# Fitting a nanobody to a RelE/ParE family toxin

The nanobody covers a surface of helices and a neighbouring strand on its target, a type II toxin-antitoxin system RelE/ParE family toxin. Structures and binding changes alike are computed, not measured, and each outcome reflects how a prediction model rates that variant's interface.

Target: MGYSVRFTQYARNDLARLYDWLLQRAESGFTVVERALQAIRDGVTVLALAPLSCRKAVPADPFLRELVIGFGASGYVLLFEVESNQVVTVLAVRHQREDDYH

Starting nanobody: EVQLVESGGGLVQPGGSLTLSCAASGFVFSYLALAWYRQAPGKKRELVAGIDSGGSTDYADSVKGRFTISRDNAKNSVYLQMNSLRAEDTAVYYCAAMPDLGVVDDEYDYWGQGTLVTVSS

Modelled complex:
């Protein structure tokens, strides 16, 4: 086990909003909601094992990173910070295309 | 609509037993982490027991050996078996849930309305 992964309150709010949206649209228990949850869980495993393999969010800060989670036609982005005590803190969760929208 | 509904609370004598149930609807239950919390009058809400999506359990020291948390994914339900009840176990018991994403997290996102357990001599 490499890193402990935590969510900030803002990231948990982001995730709860996305999760609630998926639950409202779900027709069965093993549908798009289950696949999205599994994709995010797999992403958390990547952060726990190799967070510095993820792309930098900004060039000047080697510890501020993003993980892109592919899901369907879009996906999710986890913005996270790698901390000195083997801790990864997820700062935000967003749909992949929301930050690209003008 | 997501919902957690507790049941099974009531009046019981010291040394007695109760089983609390919590039915979850509108969730992908097999991916939930679930917990029981309790709150006595004038006290902070405290964790009693938790169970993750893989079935691993954790207990408050005050209830170890007396309480058992379990889950039944086929019935979308989590249970708390309470044995050897004491007056200090008197509280409103709450069911709580969150998606189990493998993170270190100390707050649950979804809460039931609670069920009262009274242990009186």
């Amino acid at each position: 086990m490499g890193y402990s992964v935590r969510f900030t309150q803002y990231a948990r709010n982001d995730l709860a909003r996305l999760y609630d949206w998926l639950l409202q649209r779900a027709e069965s228990g093993f549908t798009v909601v289950e696949r999205a949850l599994q994709a995010i869980r797999d992403g958390v495993t990547v952060l726990a094992l190799a967070p510095l393999s993820c792309r930098k969010a900004v060039p000047a800060d080697p510890f501020l990173r993003e993980l892109v989670i592919g899901f369907g036609a879009s996906g999710y982005v986890l913005l996270f910070e790698v901390e000195s005590n083997q801790v990864v803190t997820v700062l935000a969760v967003r749909h992949q295309r929301e930050d690209d929208y003008h | 609509e997501v919902q957690l509904v507790e049941s099974g609370g009531g009046l019981v004598q010291p040394g007695g037993s109760l089983t609390l149930s919590c039915a979850a609807s509108g969730f992908v239950f097999s991916y939930l982490a679930l917990a029981w919390y309790r709150q006595a009058p004038g006290k902070k809400r405290e964790l009693v027991a938790g169970i993750d999506s893989g079935g691993s359990t954790d207990y408050a020291d005050s209830v170890k050996g007396r309480f058992t948390i379990s889950r039944d994914n086929a019935k979308n339900s989590v249970y708390l078996q309470m044995n050897s009840l004491r007056a200090e176990d008197t509280a409103v018991y709450y069911c709580a849930a969150m998606p189990d994403l493998g993170v270190v997290d100390d707050e649950y996102d979804y809460w039931g309305q609670g069920t009262l357990v009274t242990v009186s001599s």

Each step makes replacements in the current lead, the best design so far. Residues belong to the nanobody unless assigned to the target, and numbering runs sequentially along each chain.

## Step 1

What do L32E and E107D do to the starting design?

Prediction: Affinity is expected to stay about the same, and neither is kept. In CDR1, E32 hydrogen-bonds to target Y19, which leucine only grazes. In CDR3, the shorter D107 retains a backbone hydrogen bond to target R12 but stops packing against it. Gain and loss may cancel.

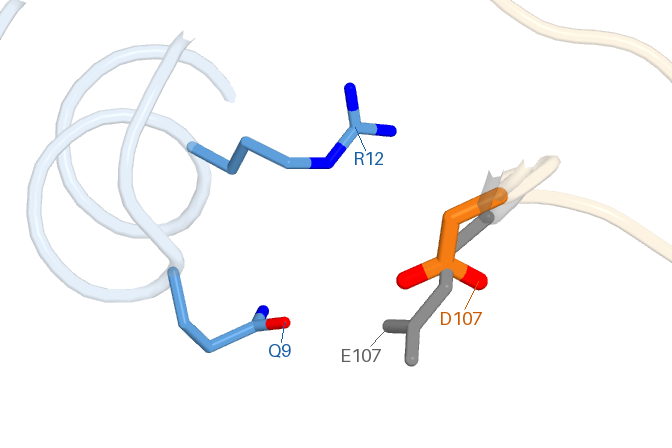
E107D is shown beside target Q9 and R12, with the old side chain gray, the new one orange and target residues blue. Dashes in these pictures mark polar contacts in a single prediction; some don't hold up in repeat predictions, and the text doesn't count them.

## Step 2

How do the CDR3 replacements V103A and E107I fare?

Prediction: The pair is expected to enhance affinity and is kept. Alanine still touches target F7 but gives up target V5 and V44. Residue 107 loses its backbone bond to target R12 while extending its packing to target Q9. V104 and D105 gain contacts with target S4 and R6, respectively, suggesting that the loop settles better along the strand.

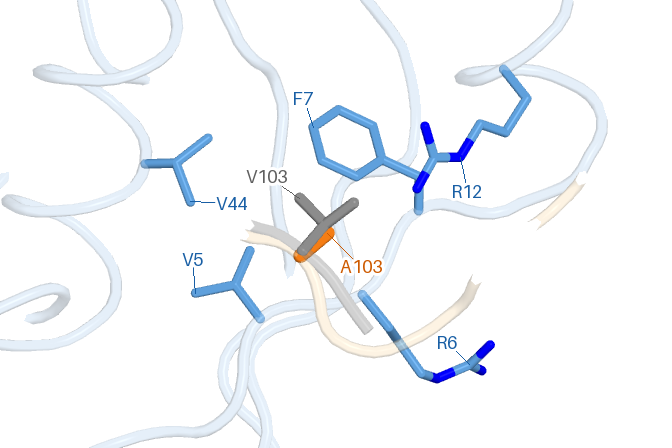
V103A is shown with target V5, F7 and V44.

## Step 3

What follows from V104L and Y110D in CDR3?

Prediction: This variant is predicted to bind far worse and is dropped. In the current lead, V104 pairs backbone to backbone with target V5, while Y110 rests on target Y19 and hydrogen-bonds to target D20. Aspartate removes the ring and might repel that acid, but the variant has no reliable pose to confirm this.

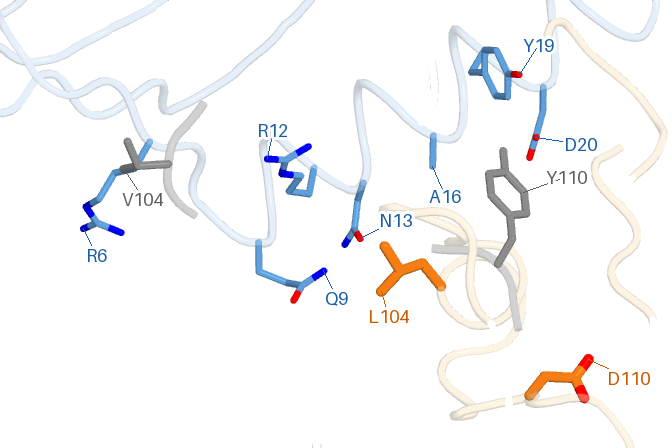
V104L and Y110D are overlaid on the earlier design's pose, near target R6, Y19 and D20.

## Step 4

What happens with G26T in CDR1 and V104D in CDR3?

Prediction: They are expected to reduce affinity, so the current lead stands. G26 lightly brushes target L23 and F30, and V104 lies against target S4. Aspartate generally suits strand pairing less than valine does, although the variant's placement is too uncertain to establish a cause.

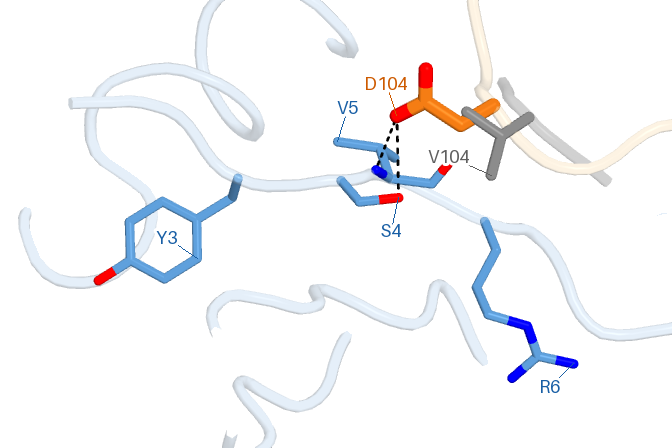
V104D is shown alongside target S4, V5 and R6.

## Step 5

How do two phenylalanines, Y31F and L101F, affect binding?

Prediction: Better binding is predicted, and both carry forward. In CDR3, F101 keeps leucine's contacts with target L15 and I40 and adds target F7, L37 and R41, plausibly filling a largely hydrophobic pocket. In CDR1, F31 loses the hydrogen bond to target Q38 but stays against target L37 and R41. Their contributions cannot be separated.

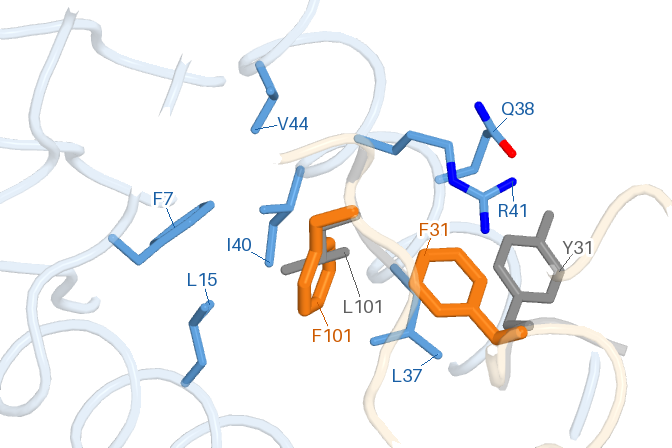
L101F and Y31F appear among target F7, L15, L37, I40 and R41.

## Step 6

What is the effect of S30I and F31L in CDR1?

Prediction: The pair is expected to reduce affinity sharply and is discarded. Isoleucine lacks the hydroxyl of S30, which hydrogen-bonds to target E34, and leucine lacks the ring that covers target L37 and R41. Either loss could matter, but the new contacts cannot be modelled confidently.

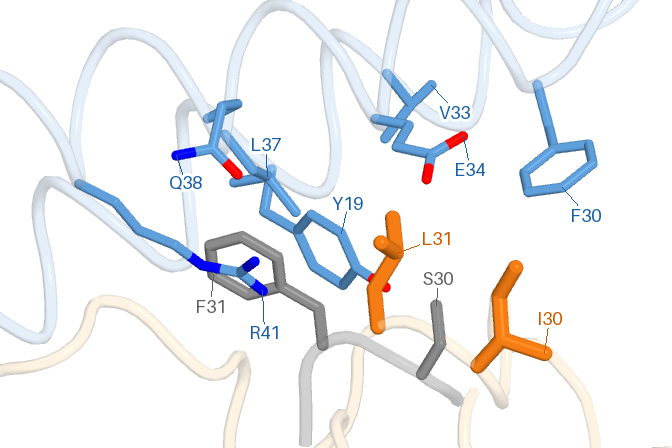
F31L and S30I are shown with target E34, L37 and R41.

## Step 7

What does P99F in CDR3 do alone?

Prediction: It is expected to enhance affinity and joins the current lead. Proline has no consistent target contact at this stage, whereas phenylalanine reaches target Y19 and L37. Covering these hydrophobic side chains probably explains the gain. Framework V2 also takes over from F27 in touching target Y19.

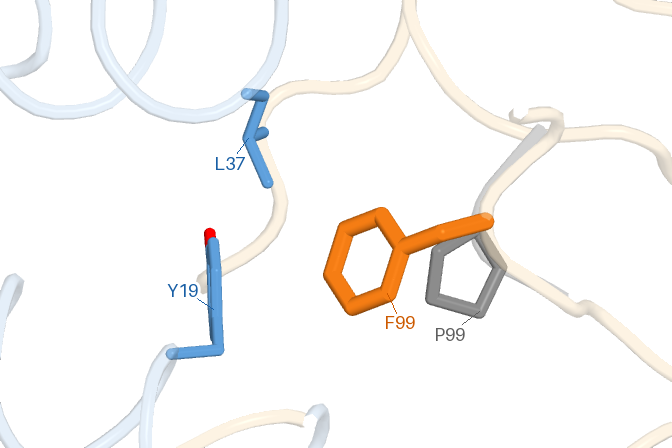
P99F is shown with target Y19 and L37.

## Step 8

How does the design respond to V28S in CDR1?

Prediction: It is predicted to bind worse, so valine stays. V28 nestles among target Y19, F30, V33, E34 and L37, with a backbone bond to the tyrosine. Small, polar serine only skims this patch. New backbone bonds from E1 and F27 apparently fail to compensate for the lost hydrophobic packing.

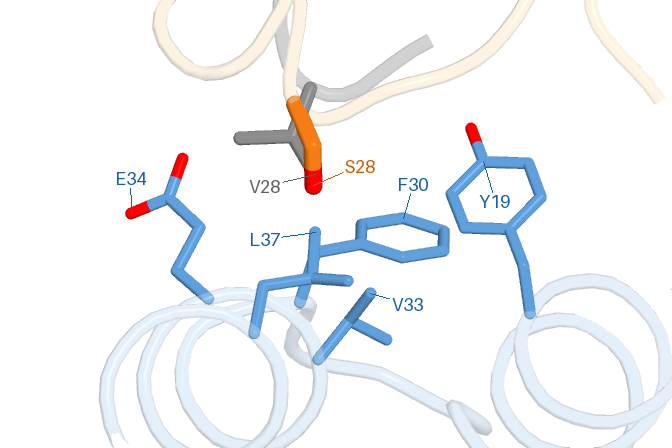
V28S faces target Y19, F30, V33, E34 and L37.

## Step 9

What comes of M98G and D109R in CDR3?

Prediction: Much worse binding is predicted, and neither is retained. D109 forms a salt bridge with target R12; arginine reverses the charge and instead hydrogen-bonds to target N13 and touches target A16. Residue 98 makes no lasting contact in either form, though glycine could loosen the loop.

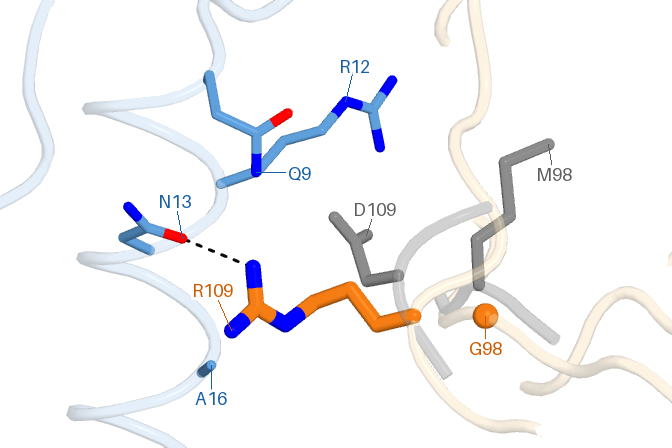
D109R and M98G appear with target R12, N13 and A16.

## Step 10

How does F31L fare alongside S53E in CDR2?

Prediction: Together they are expected to reduce affinity greatly and are set aside. L31 touches target E34 and L37 but loses the ring's contacts with target Q38 and R41. E53 turns a hydrogen bond with target R41 into a salt bridge, so a new charge pair does not guarantee a predicted gain.

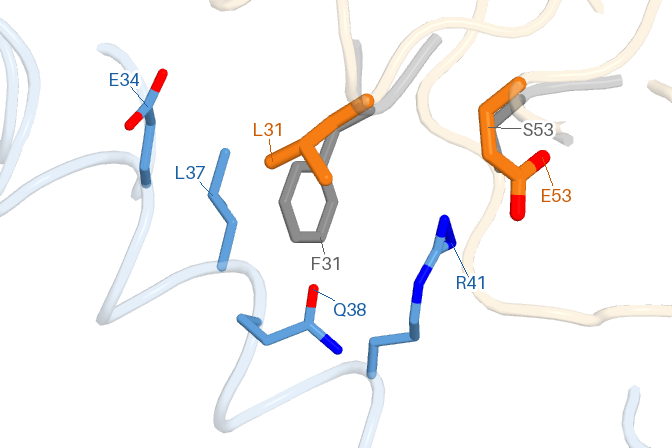
F31L and S53E are shown near target L37, Q38 and R41.

## Step 11

What do the conservative CDR3 replacements D106E and D109N change?

Prediction: The variant is predicted to bind better and becomes the current lead. Residue 109 trades its salt bridge with target R12 for a hydrogen bond to that residue's backbone. D105 takes up the bridge, and the F99 backbone also bonds to target R12, perhaps a better arrangement around the arginine. Residue 106 has no stable contact before or after.

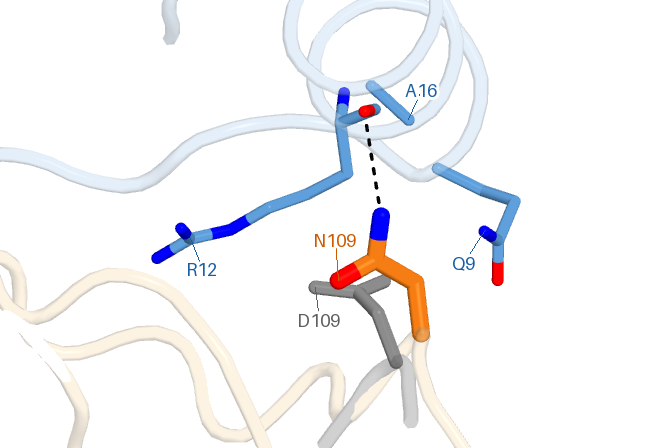
D109N is shown with target Q9, R12 and A16.

## Step 12

What results from G26F and V104K?

Prediction: They are expected to reduce affinity and are not kept. F26 packs against target Y19, but residues 26 and 28 lose their backbone bonds to it, and V28 leaves target F30 and V33. K104 preserves valine's strand contacts. This hints at a disturbed CDR1 without isolating the cause.

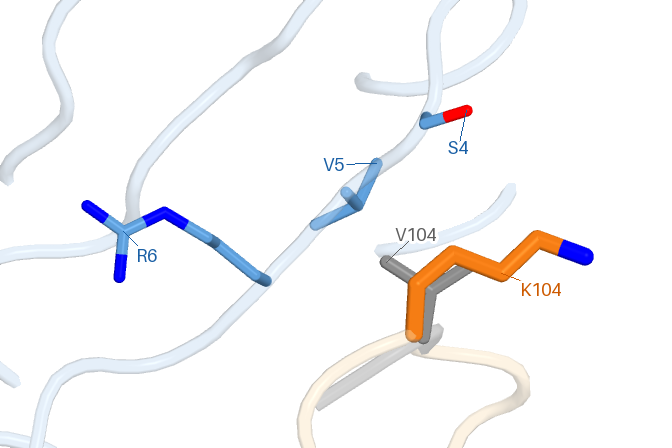
V104K lies beside target S4, V5 and R6.

## Step 13

What happens when F31L is paired with Y110Q?

Prediction: Binding is predicted to be far worse, leaving the current lead unchanged. Leucine again fails to reach target Q38 and R41, while glutamine loses tyrosine's contact with target A16. Every variant with F31L has fared badly, which suggests the ring matters, though each carries a second replacement.

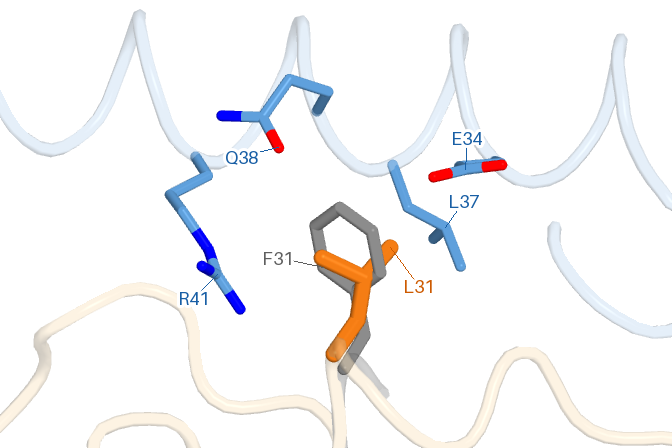
F31L appears with target E34, L37, Q38 and R41.

## Step 14

How do D105E and N109D affect the design?

Prediction: The pair is expected to reduce affinity and is dropped. Both acids form salt bridges with target R12, but the longer E105 loses its hydrogen bond to the target F7 backbone. The hydrogen bonds from F99 and N109 to target R12 also disappear. Precise geometry may count for more here than added charge.

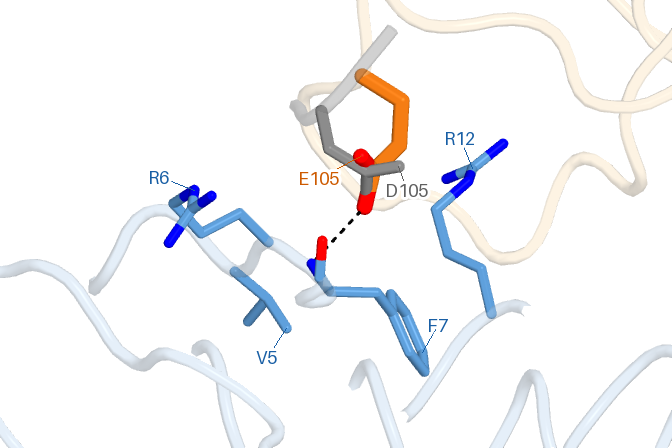
D105E is shown near target R6, F7 and R12.

## Step 15

What do D105R and I107E do?

Prediction: This design is predicted to bind worse, so neither carries forward. R105 loses aspartate's hold on target R6, F7 and R12, possibly repelled by the arginines. E107 still touches target Q9 but gives up target T8 and R12. A new salt bridge from E106 to target R6 seems insufficient compensation.

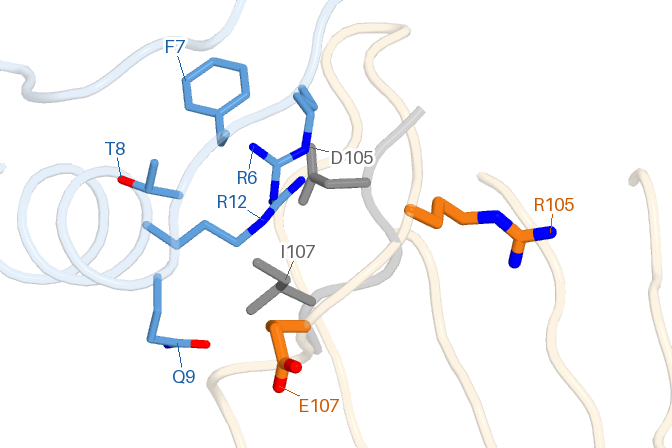
I107E and D105R appear with target R6, F7, T8, Q9 and R12.

## Step 16

How do the larger side chains of F31W and A103M fare?

Prediction: They are expected to reduce affinity substantially and are discarded. Tryptophan loses contact with target E34, while methionine adds target R12 to alanine's contact with target F7. Nearby F101 parts from target F7 and V44, suggesting that added bulk shifts it in its pocket.

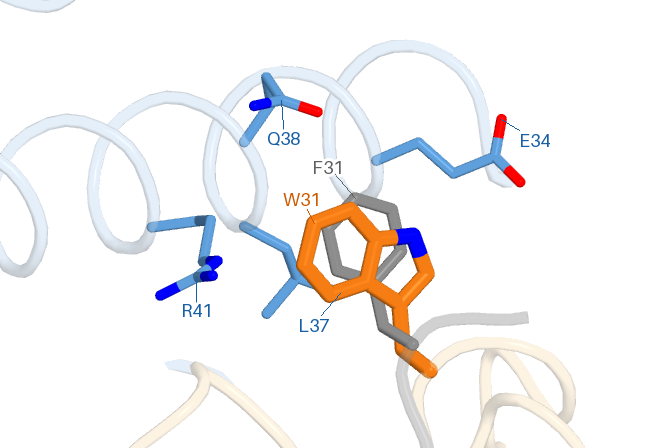
F31W is shown against target E34, L37, Q38 and R41.

## Step 17

What follows from A103G and I107E?

Prediction: Far worse binding is predicted, and the current lead stands. Without alanine's methyl group, residue 103 leaves target F7 and merely grazes target V5. E107 touches target R12 and bonds to it through the backbone, but loses target T8 and Q9. Reduced packing and a more flexible loop may both contribute.

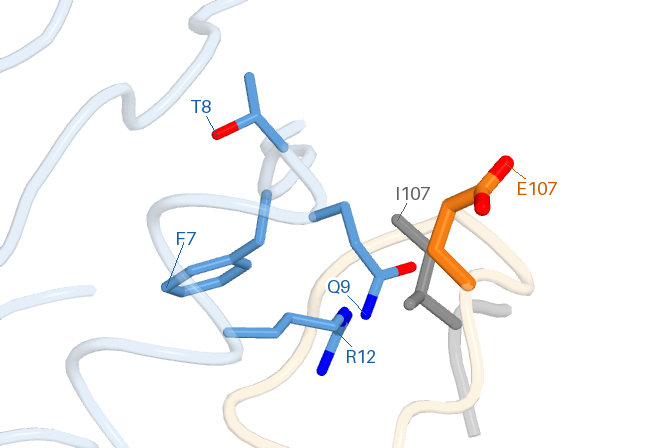
I107E is shown with target F7, T8, Q9 and R12.

## What this target wants from a binder

The best design, from step 11, carries Y31F, P99F, L101F, V103A, D106E, E107I and D109N. It is predicted to bind far better than the start, with a confidently modelled interface.

Final nanobody: EVQLVESGGGLVQPGGSLTLSCAASGFVFSFLALAWYRQAPGKKRELVAGIDSGGSTDYADSVKGRFTISRDNAKNSVYLQMNSLRAEDTAVYYCAAMFDFGAVDEIYNYWGQGTLVTVSS

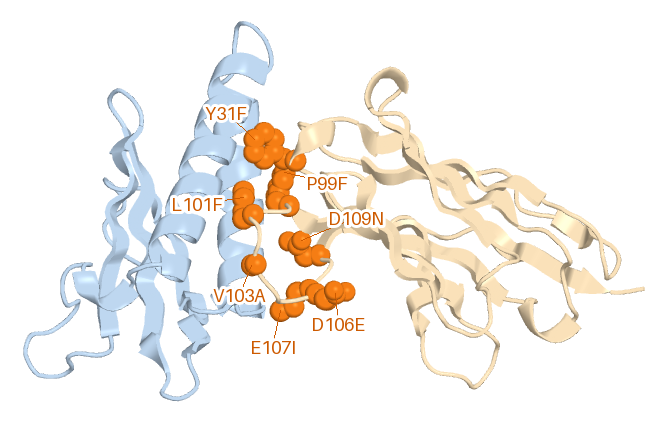
The final complex shows the target in pale blue and the nanobody in pale orange, with side chains that differ from the start as orange spheres.

The predictions favor hydrophobic side chains over the target's helices. V28, F31, F99 and F101 all converge on target L37, with F99 also covering target Y19 and F101 reaching target F7, L15 and I40. Only positions 28 and 99 are tested singly, so their evidence is the most direct.

Along the target's strand, the favored arrangement has a small alanine at 103, backbone pairing through V104 and a nonpolar I107 nearby. Around target R12, it combines a short acid at 105 with a neutral hydrogen-bonding amide at 109.

The predictions argue against serine at 28 and, on evidence from paired replacements, against leucine or tryptophan at 31, glycine or methionine at 103, arginine at 105 or 109, and glutamate at 107. They also favor leaving G26, V104 and Y110 in place.